The target is an SRPBCC domain-containing protein from Mycobacteriales, and the sequence used here may represent a single domain of it. The binding site is formed mostly by loops rich in leucine and proline, with contributions from neighboring strands and a helix. Several arginines lie among these nonpolar residues.

Target sequence: MLAREIRTEVRIAAPPQRVWAVLTDFGTYGQWNPFFVAVTGVAEPGAALSLRTKLFERSTPRNFAVTVRVADPARKLEWGGGLGIPRLMDGVHGFELTADGGGTAVRHYERLTGLLVPPAGRLVSTLEKRYLTLNDALRRRAEQIAP

The binder is a 69-residue miniprotein with three helices.

Starting design: DWFKELAKFIKEIANKKVSKEVLELLKKSLKFFAKLDTSPDDNIEEIIDQFFDVFEEFKRKLEEERKKQ

A model of the two together, with the target as the first chain:
Amino acid sequence: MLAREIRTEVRIAAPPQRVWAVLTDFGTYGQWNPFFVAVTGVAEPGAALSLRTKLFERSTPRNFAVTVRVADPARKLEWGGGLGIPRLMDGVHGFELTADGGGTAVRHYERLTGLLVPPAGRLVSTLEKRYLTLNDALRRRAEQIAP
Amino acid sequence: DWFKELAKFIKEIANKKVSKEVLELLKKSLKFFAKLDTSPDDNIEEIIDQFFDVFEEFKRKLEEERKKQ
Repeated sequence: MLAREIRTEVRIAAPPQRVWAVLTDFGTYGQWNPFFVAVTGVAEPGAALSLRTKLFERSTPRNFAVTVRVADPARKLEWGGGLGIPRLMDGVHGFELTADGGGTAVRHYERLTGLLVPPAGRLVSTLEKRYLTLNDALRRRAEQIAP
Repeated sequence: DWFKELAKFIKEIANKKVSKEVLELLKKSLKFFAKLDTSPDDNIEEIIDQFFDVFEEFKRKLEEERKKQ
């Protein structure tokens, strides 16, 4: 079964602890995040998250249920979930933070697998563009908030 | 072949005693998804939104029927 991957990067002029605080403060996502406009849940492995997601700038938000896979403070946040029907499409979505001087290099990624992945190239391309927008918003939020 | 794997998946769902309504919603949603490769770029967002509209209705109906079993 084919897989498709999204891999993006952004450099943020704030330390990893600051970026982590922004990423895991789910209650404030609606203030800054253009893609995940509301998130409920906690950043702990095994916890359920409800992701209210605007797939496109003008889309009505949709809810996706995921489970946190990794929540390593200041290093990695990752969750998994999919369309809710086995074998159709599932994703592992994550952010890896690496200290880079006084700032942070963020790898923002997703790996999609399932029966719907082969024809999903344009969906994947669209999501990548949205993830680049998310990256810029994360950078602005993290750089604007003093330690 | 992707079409073969999708047809096998649809047959498996049909064999699990789902209603005709649920099966048709699944097929309808998947038809939107299949359009992605052949559609003009300016239609992609609408096609994806239409897929999710129908797919979410499929999931809702499927869950309702499973609770009655």

All structures and effects on binding described here are computed predictions, not laboratory measurements. Each mutant is made from, and compared with, the best binder up to that point, called the working design. Mutations are always in the binder.

## Mutant 1: Leu36 and Asp49

The mutations are Leu36 to Met in helix 2 and Asp49 to Glu in helix 3. Leu36 makes a backbone hydrogen bond to target Arg122, while Asp49 bonds to target Ser59 and forms a salt bridge and backbone hydrogen bond with Arg62. The pair is predicted to be tolerated but brings no gain, so the starting design stays. Met36 only grazes target Arg122 and Leu123. Glu49 preserves the aspartate's interactions and reaches target Phe56, suggesting that either acid fits.

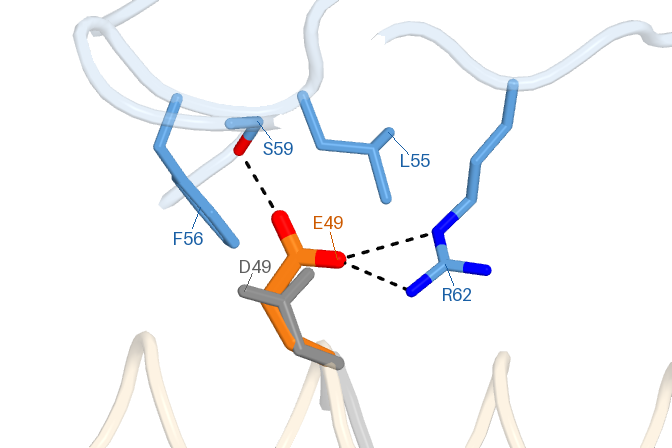
Asp49 to Glu, with the old side chain gray, the new one orange, and target Leu55, Phe56, Ser59 and Arg62 blue. Throughout, dashed lines are the polar contacts of just the one model drawn; the text follows the consensus of the predictions, so the two can differ.

## Mutant 2: Phe52

Phe52, in helix 3, lies against target Leu55, Arg62, Phe64 and Leu83. Changing Phe52 to Asp is predicted to be damaging. The aspartate forms a salt bridge with Arg62 but gives up the ring's packing, and binder Phe33 loses target Leu123. An ion pair is apparently a poor exchange for covering this nonpolar patch.

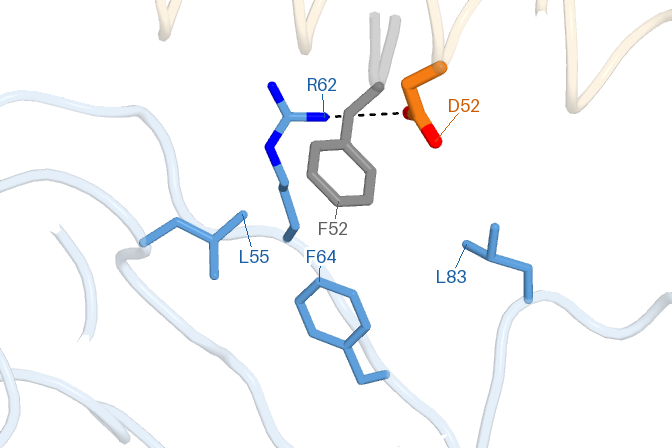
Phe52 to Asp, with target Leu55, Arg62, Phe64 and Leu83.

## Mutant 3: Phe51

Phe51 to Tyr adds a hydroxyl to a helix 3 ring that rests on target Leu83 and Leu116. The predicted effect is severely damaging. Tyr51 retains only a faint contact with Leu116, and binder Lys59 comes away from target Leu83 and Ile85. A hydroxyl is costly to bury without a partner, and the space beside these leucines probably offers neither a partner nor room.

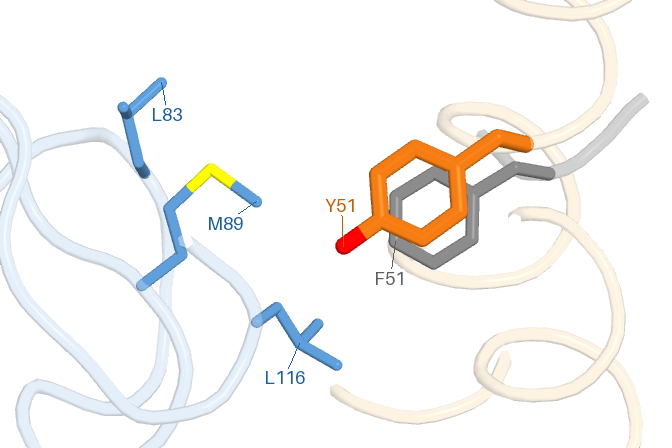
Phe51 to Tyr, with target Leu83, Met89 and Leu116.

## Mutant 4: Phe58

Further along helix 3, Phe58 contacts target Ile85. The mutation Phe58 to Trp is predicted to be damaging. Tryptophan still meets Ile85, but binder Phe51 loses both of its target leucines and Asp37 loses target Pro119. The larger ring may shift the binder's seating, a cost that new contacts elsewhere, including those to target Leu88, do not offset.

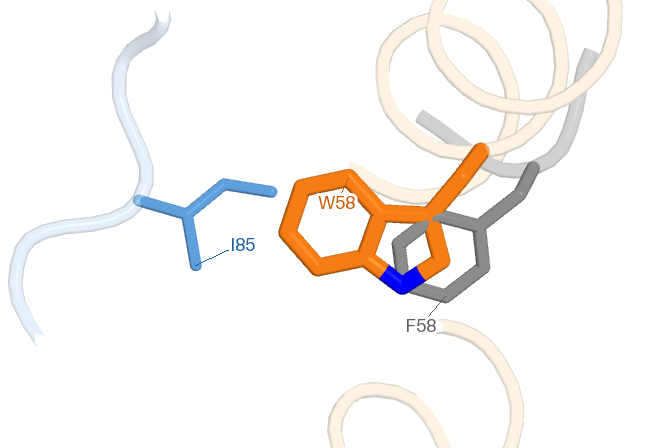
Phe58 to Trp, beside target Ile85.

## Mutant 5: Phe52 and Phe58

This mutant combines Phe52 to Tyr, at the target's Leu55, Arg62, Phe64 and Leu83 patch, with Phe58 to Leu, beside target Ile85. Together they are predicted to be damaging. Both new residues keep their predecessors' partners, although binder Asp37 and Lys59 lose packing on target Pro119 and Ile85, respectively. The contacts do not reveal which mutation is responsible.

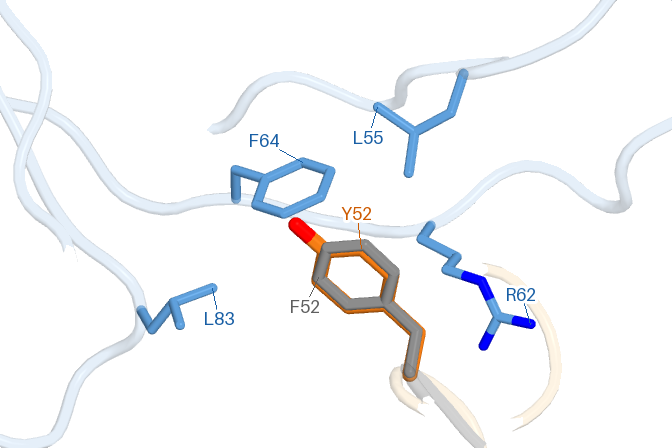
Phe52 to Tyr, with target Leu55, Arg62, Phe64 and Leu83.

## Mutant 6: Glu45

Glu45 to Gln removes a charge from a helix 3 residue that leans on target Phe56. The change is predicted to be tolerated, with no advantage to carry forward. Glutamine packs on the same ring, though binder Asp49 loses its hydrogen bond to target Ser59. Neither that bond nor the charge at position 45 seems essential.

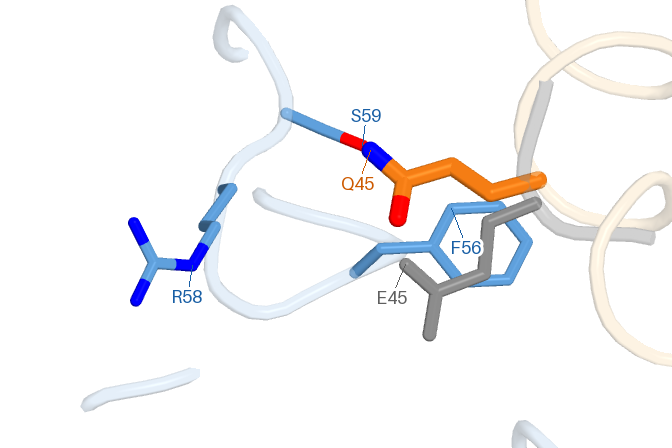
Glu45 to Gln, with target Phe56, Arg58 and Ser59.

## Mutant 7: Asp49 and Phe58

Asp49 to Tyr replaces the acid bonded to target Ser59 and Arg62, and Phe58 to Ile replaces the ring against target Ile85. This combination is predicted to be severely damaging. Tyr49 merely brushes target Thr60 and Arg62, while Ile58 scarcely reaches Ile85. Losing a salt bridge and loosening a nonpolar contact could both contribute, and their effects cannot be separated here.

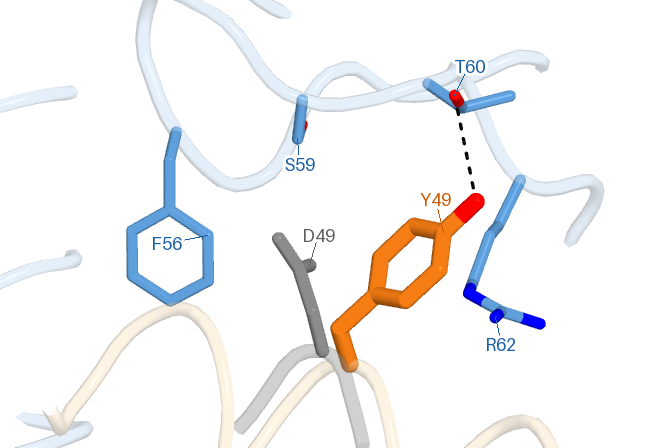
Asp49 to Tyr, with target Phe56, Ser59, Thr60 and Arg62.

## Mutant 8: Phe9

In helix 1, Phe9 spans target Ile85, Leu88 and Leu115. Phe9 to Leu is predicted to be tolerated, and the working design is unchanged. Of those partners, leucine keeps only Leu115, and binder Lys59 also slips off target Ile85. A smaller nonpolar side chain appears sufficient at position 9.

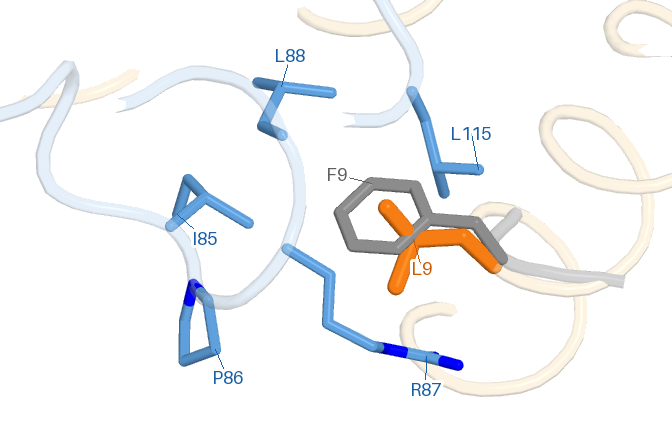
Phe9 to Leu, with target Ile85, Pro86, Arg87, Leu88 and Leu115.

## Mutant 9: Lys59

Lys59, in helix 3, hydrogen-bonds to the backbone of target Leu83 and lies along Ile85. For Lys59 to Phe, the prediction is a damaging effect. The ring packs on target Gly84 and Ile85 but cannot donate the hydrogen bond, and binder Phe55 loses Ile85. Lysine probably suits this loop because it pairs a nonpolar stem with a polar tip.

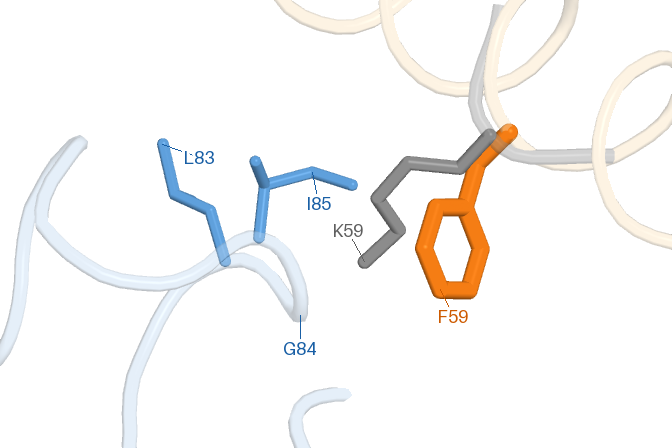
Lys59 to Phe, with target Leu83, Gly84 and Ile85.

## Mutant 10: Asp37 and Ile44

Here Asp37 to Glu in helix 2 accompanies Ile44 to Met in helix 3. The original residues touch target Pro119 and Arg122, respectively. The mutant is predicted to be tolerated, without displacing the working design. Glu37 adds hydrogen bonds to target Gly121 and Arg122, and Met44 adds target Phe56. These gains may be canceled by losses elsewhere, as binder Phe33 leaves target Pro119 and Ile48 leaves target Leu123.

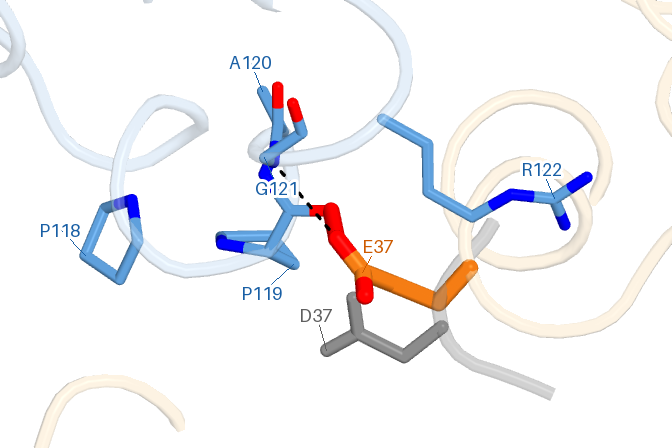
Asp37 to Glu, with target Pro118, Pro119, Ala120, Gly121 and Arg122.

## Mutant 11: Phe33 and Phe51

The mutations are Phe33 to Tyr and Phe51 to Met. Phe33, in helix 2, sits among target Met89, Leu116, Pro119, Ala120 and Leu123, while Phe51 meets target Leu83 and Leu116. Their joint replacement is predicted to be tolerated, so it is not adopted. Tyr33 loses Met89 and Leu123 but hydrogen-bonds to the Leu116 backbone, and Met51 now meets Leu123. Unlike tyrosine at position 51, this tyrosine finds a polar partner, which may explain its acceptance.

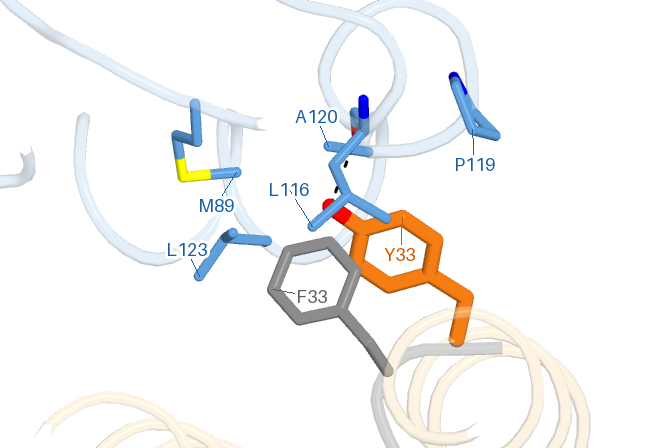
Phe33 to Tyr, with target Met89, Leu116, Pro119, Ala120 and Leu123.

## Mutant 12: Trp2 and Ala34

Trp2 to Tyr alters a helix 1 residue that covers target Pro118 and Pro119 and hydrogen-bonds to the Leu115 backbone. Ala34 to Val alters a helix 2 residue with no consistent target contact. The pair is predicted to be advantageous, and this mutant becomes the working design. Tyr2 keeps the prolines without the hydrogen bond, Val34 lightly touches Pro119, and binder Leu6 gains target Leu116. A closer fit around this loop is plausible, but neither mutation can be credited alone.

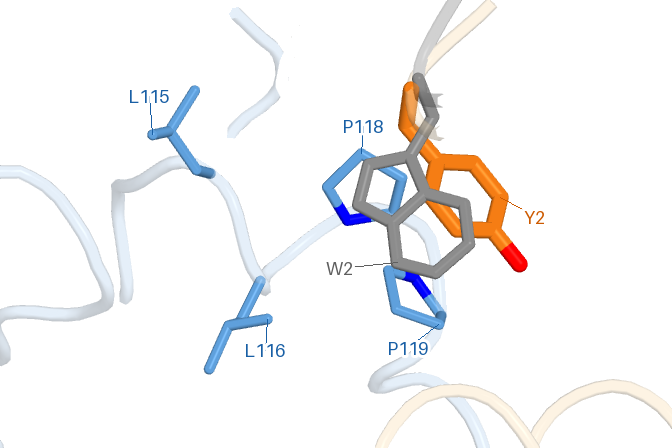
Trp2 to Tyr, with target Leu115, Leu116, Pro118 and Pro119.

## Mutant 13: Glu56

In the new working design, Glu56 of helix 3 forms a salt bridge with target Arg62. Glu56 to Asp is predicted to be tolerated, with no improvement, and glutamate stays. The shorter acid keeps the bridge, perhaps because the flexible arginine can accommodate either length.

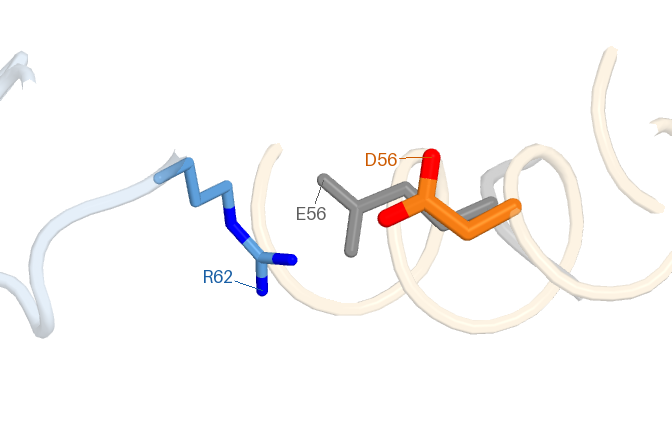
Glu56 to Asp, beside target Arg62.

## Mutant 14: Asp53

Asp53, a helical turn away, also pairs with target Arg62. Asp53 to Glu is predicted to be advantageous and joins the working design. Glu53 itself makes no persistent target contact. Instead, target Arg122 trades its bonds with binder Ser39 and Asp41 for a backbone hydrogen bond with Asp42, and binder Ile44 gains target Phe56. The contacts give no clear explanation, though glutamate's greater preference for helices could help.

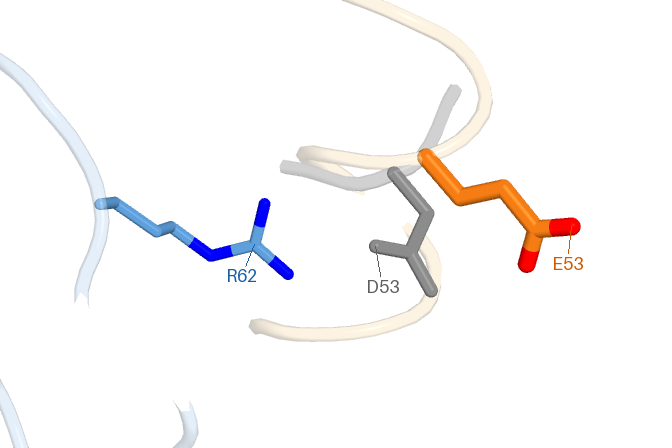
Asp53 to Glu, near target Arg62.

## Mutant 15: Tyr2 and Phe9

Tyr2 to Val shrinks the residue on target Pro118 and Pro119, while Phe9 to Trp enlarges the one now touching target Arg87, Leu88 and Leu115. The result is predicted to be severely damaging. Val2 loses Pro119, whereas Trp9 keeps its partners and adds Ile85. Poorer coverage of the prolines or crowding by tryptophan could be responsible, since neither mutation is tested alone.

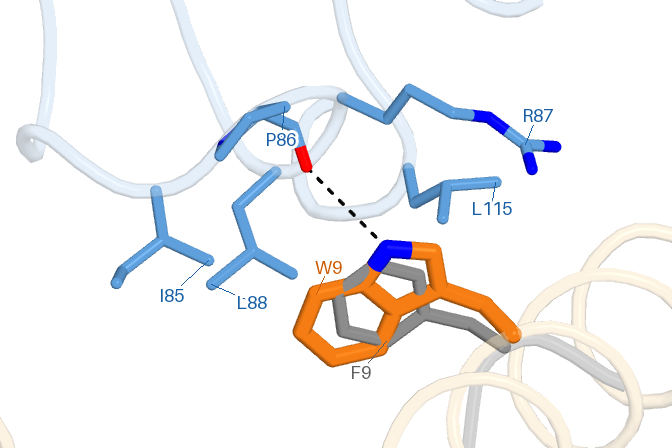
Phe9 to Trp, with target Ile85, Pro86, Arg87, Leu88 and Leu115.

## Mutant 16: Ile44

Ile44 now packs against target Phe56 and Arg122. Ile44 to Leu is predicted to be tolerated, leaving the working design as it is. Leucine holds both contacts and extends to target Thr126. The position seems to accept nonpolar side chains of different shapes.

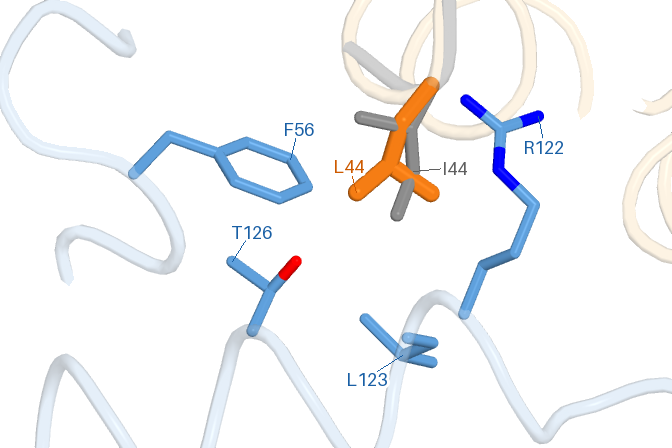
Ile44 to Leu, with target Phe56, Arg122, Leu123 and Thr126.

## Mutant 17: Glu12

Glu12, in helix 1, forms a salt bridge with target Arg87. Reversing its charge by the mutation Glu12 to Lys is predicted to be severely damaging. Lysine puts a positive charge close to Arg87, and binder Leu6 and Ile44 lose target Leu116 and Phe56, respectively. Replacing attraction with repulsion is the likely cause.

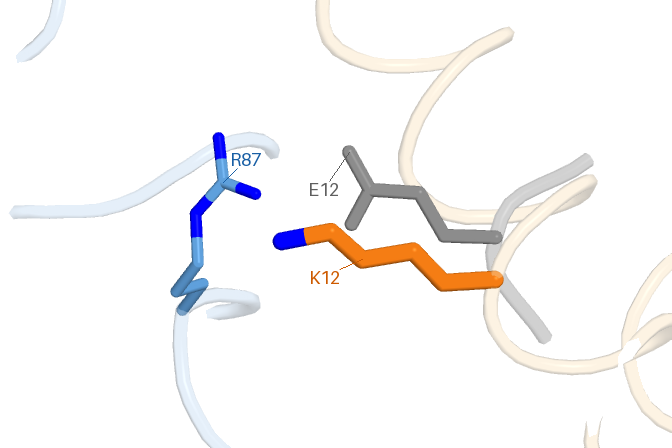
Glu12 to Lys, beside target Arg87.

## The final design

The best design overall is mutant 14, which carries Trp2 to Tyr, Ala34 to Val and Asp53 to Glu. It is predicted to be far better than the starting design, and its interface is modeled with confidence.

Final design: DYFKELAKFIKEIANKKVSKEVLELLKKSLKFFVKLDTSPDDNIEEIIDQFFEVFEEFKRKLEEERKKQ

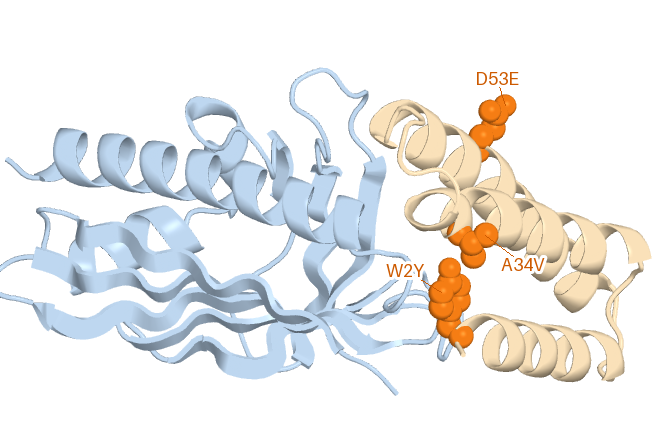
The final complex, with the target pale blue, the binder pale orange, and side chains that differ from the start as orange spheres.

## What the predictions favor

The predictions favor a broad nonpolar face. Binder Phe51, Phe52, Phe55 and Phe58 cover the target surface around Leu55, Phe64, Leu83, Ile85 and Leu88, while Tyr2, Leu6, Phe9, Leu30 and Phe33 surround the target loop from Leu115 to Ala120. Phenylalanine is the best-supported choice at binder positions 52 and 58, where every mutant tried fares worse, and an aromatic ring appears to suit position 2. There is more latitude for leucine at 9 or 44, and for tyrosine at 33 together with methionine at 51.

Among polar residues, the models favor acids at binder positions 12 and 49, facing target Arg87 and Arg62, and lysine at 59 for the target Leu83 backbone. Glutamate is preferred to aspartate at 53, despite the lost salt bridge.

The changes to avoid are a positive charge at binder position 12, an acid at 52, tyrosine at 51, tryptophan at 58 and phenylalanine at 59. Extra contacts alone do not reliably improve the prediction, so preserving the nonpolar fit and matching the target's charges come first.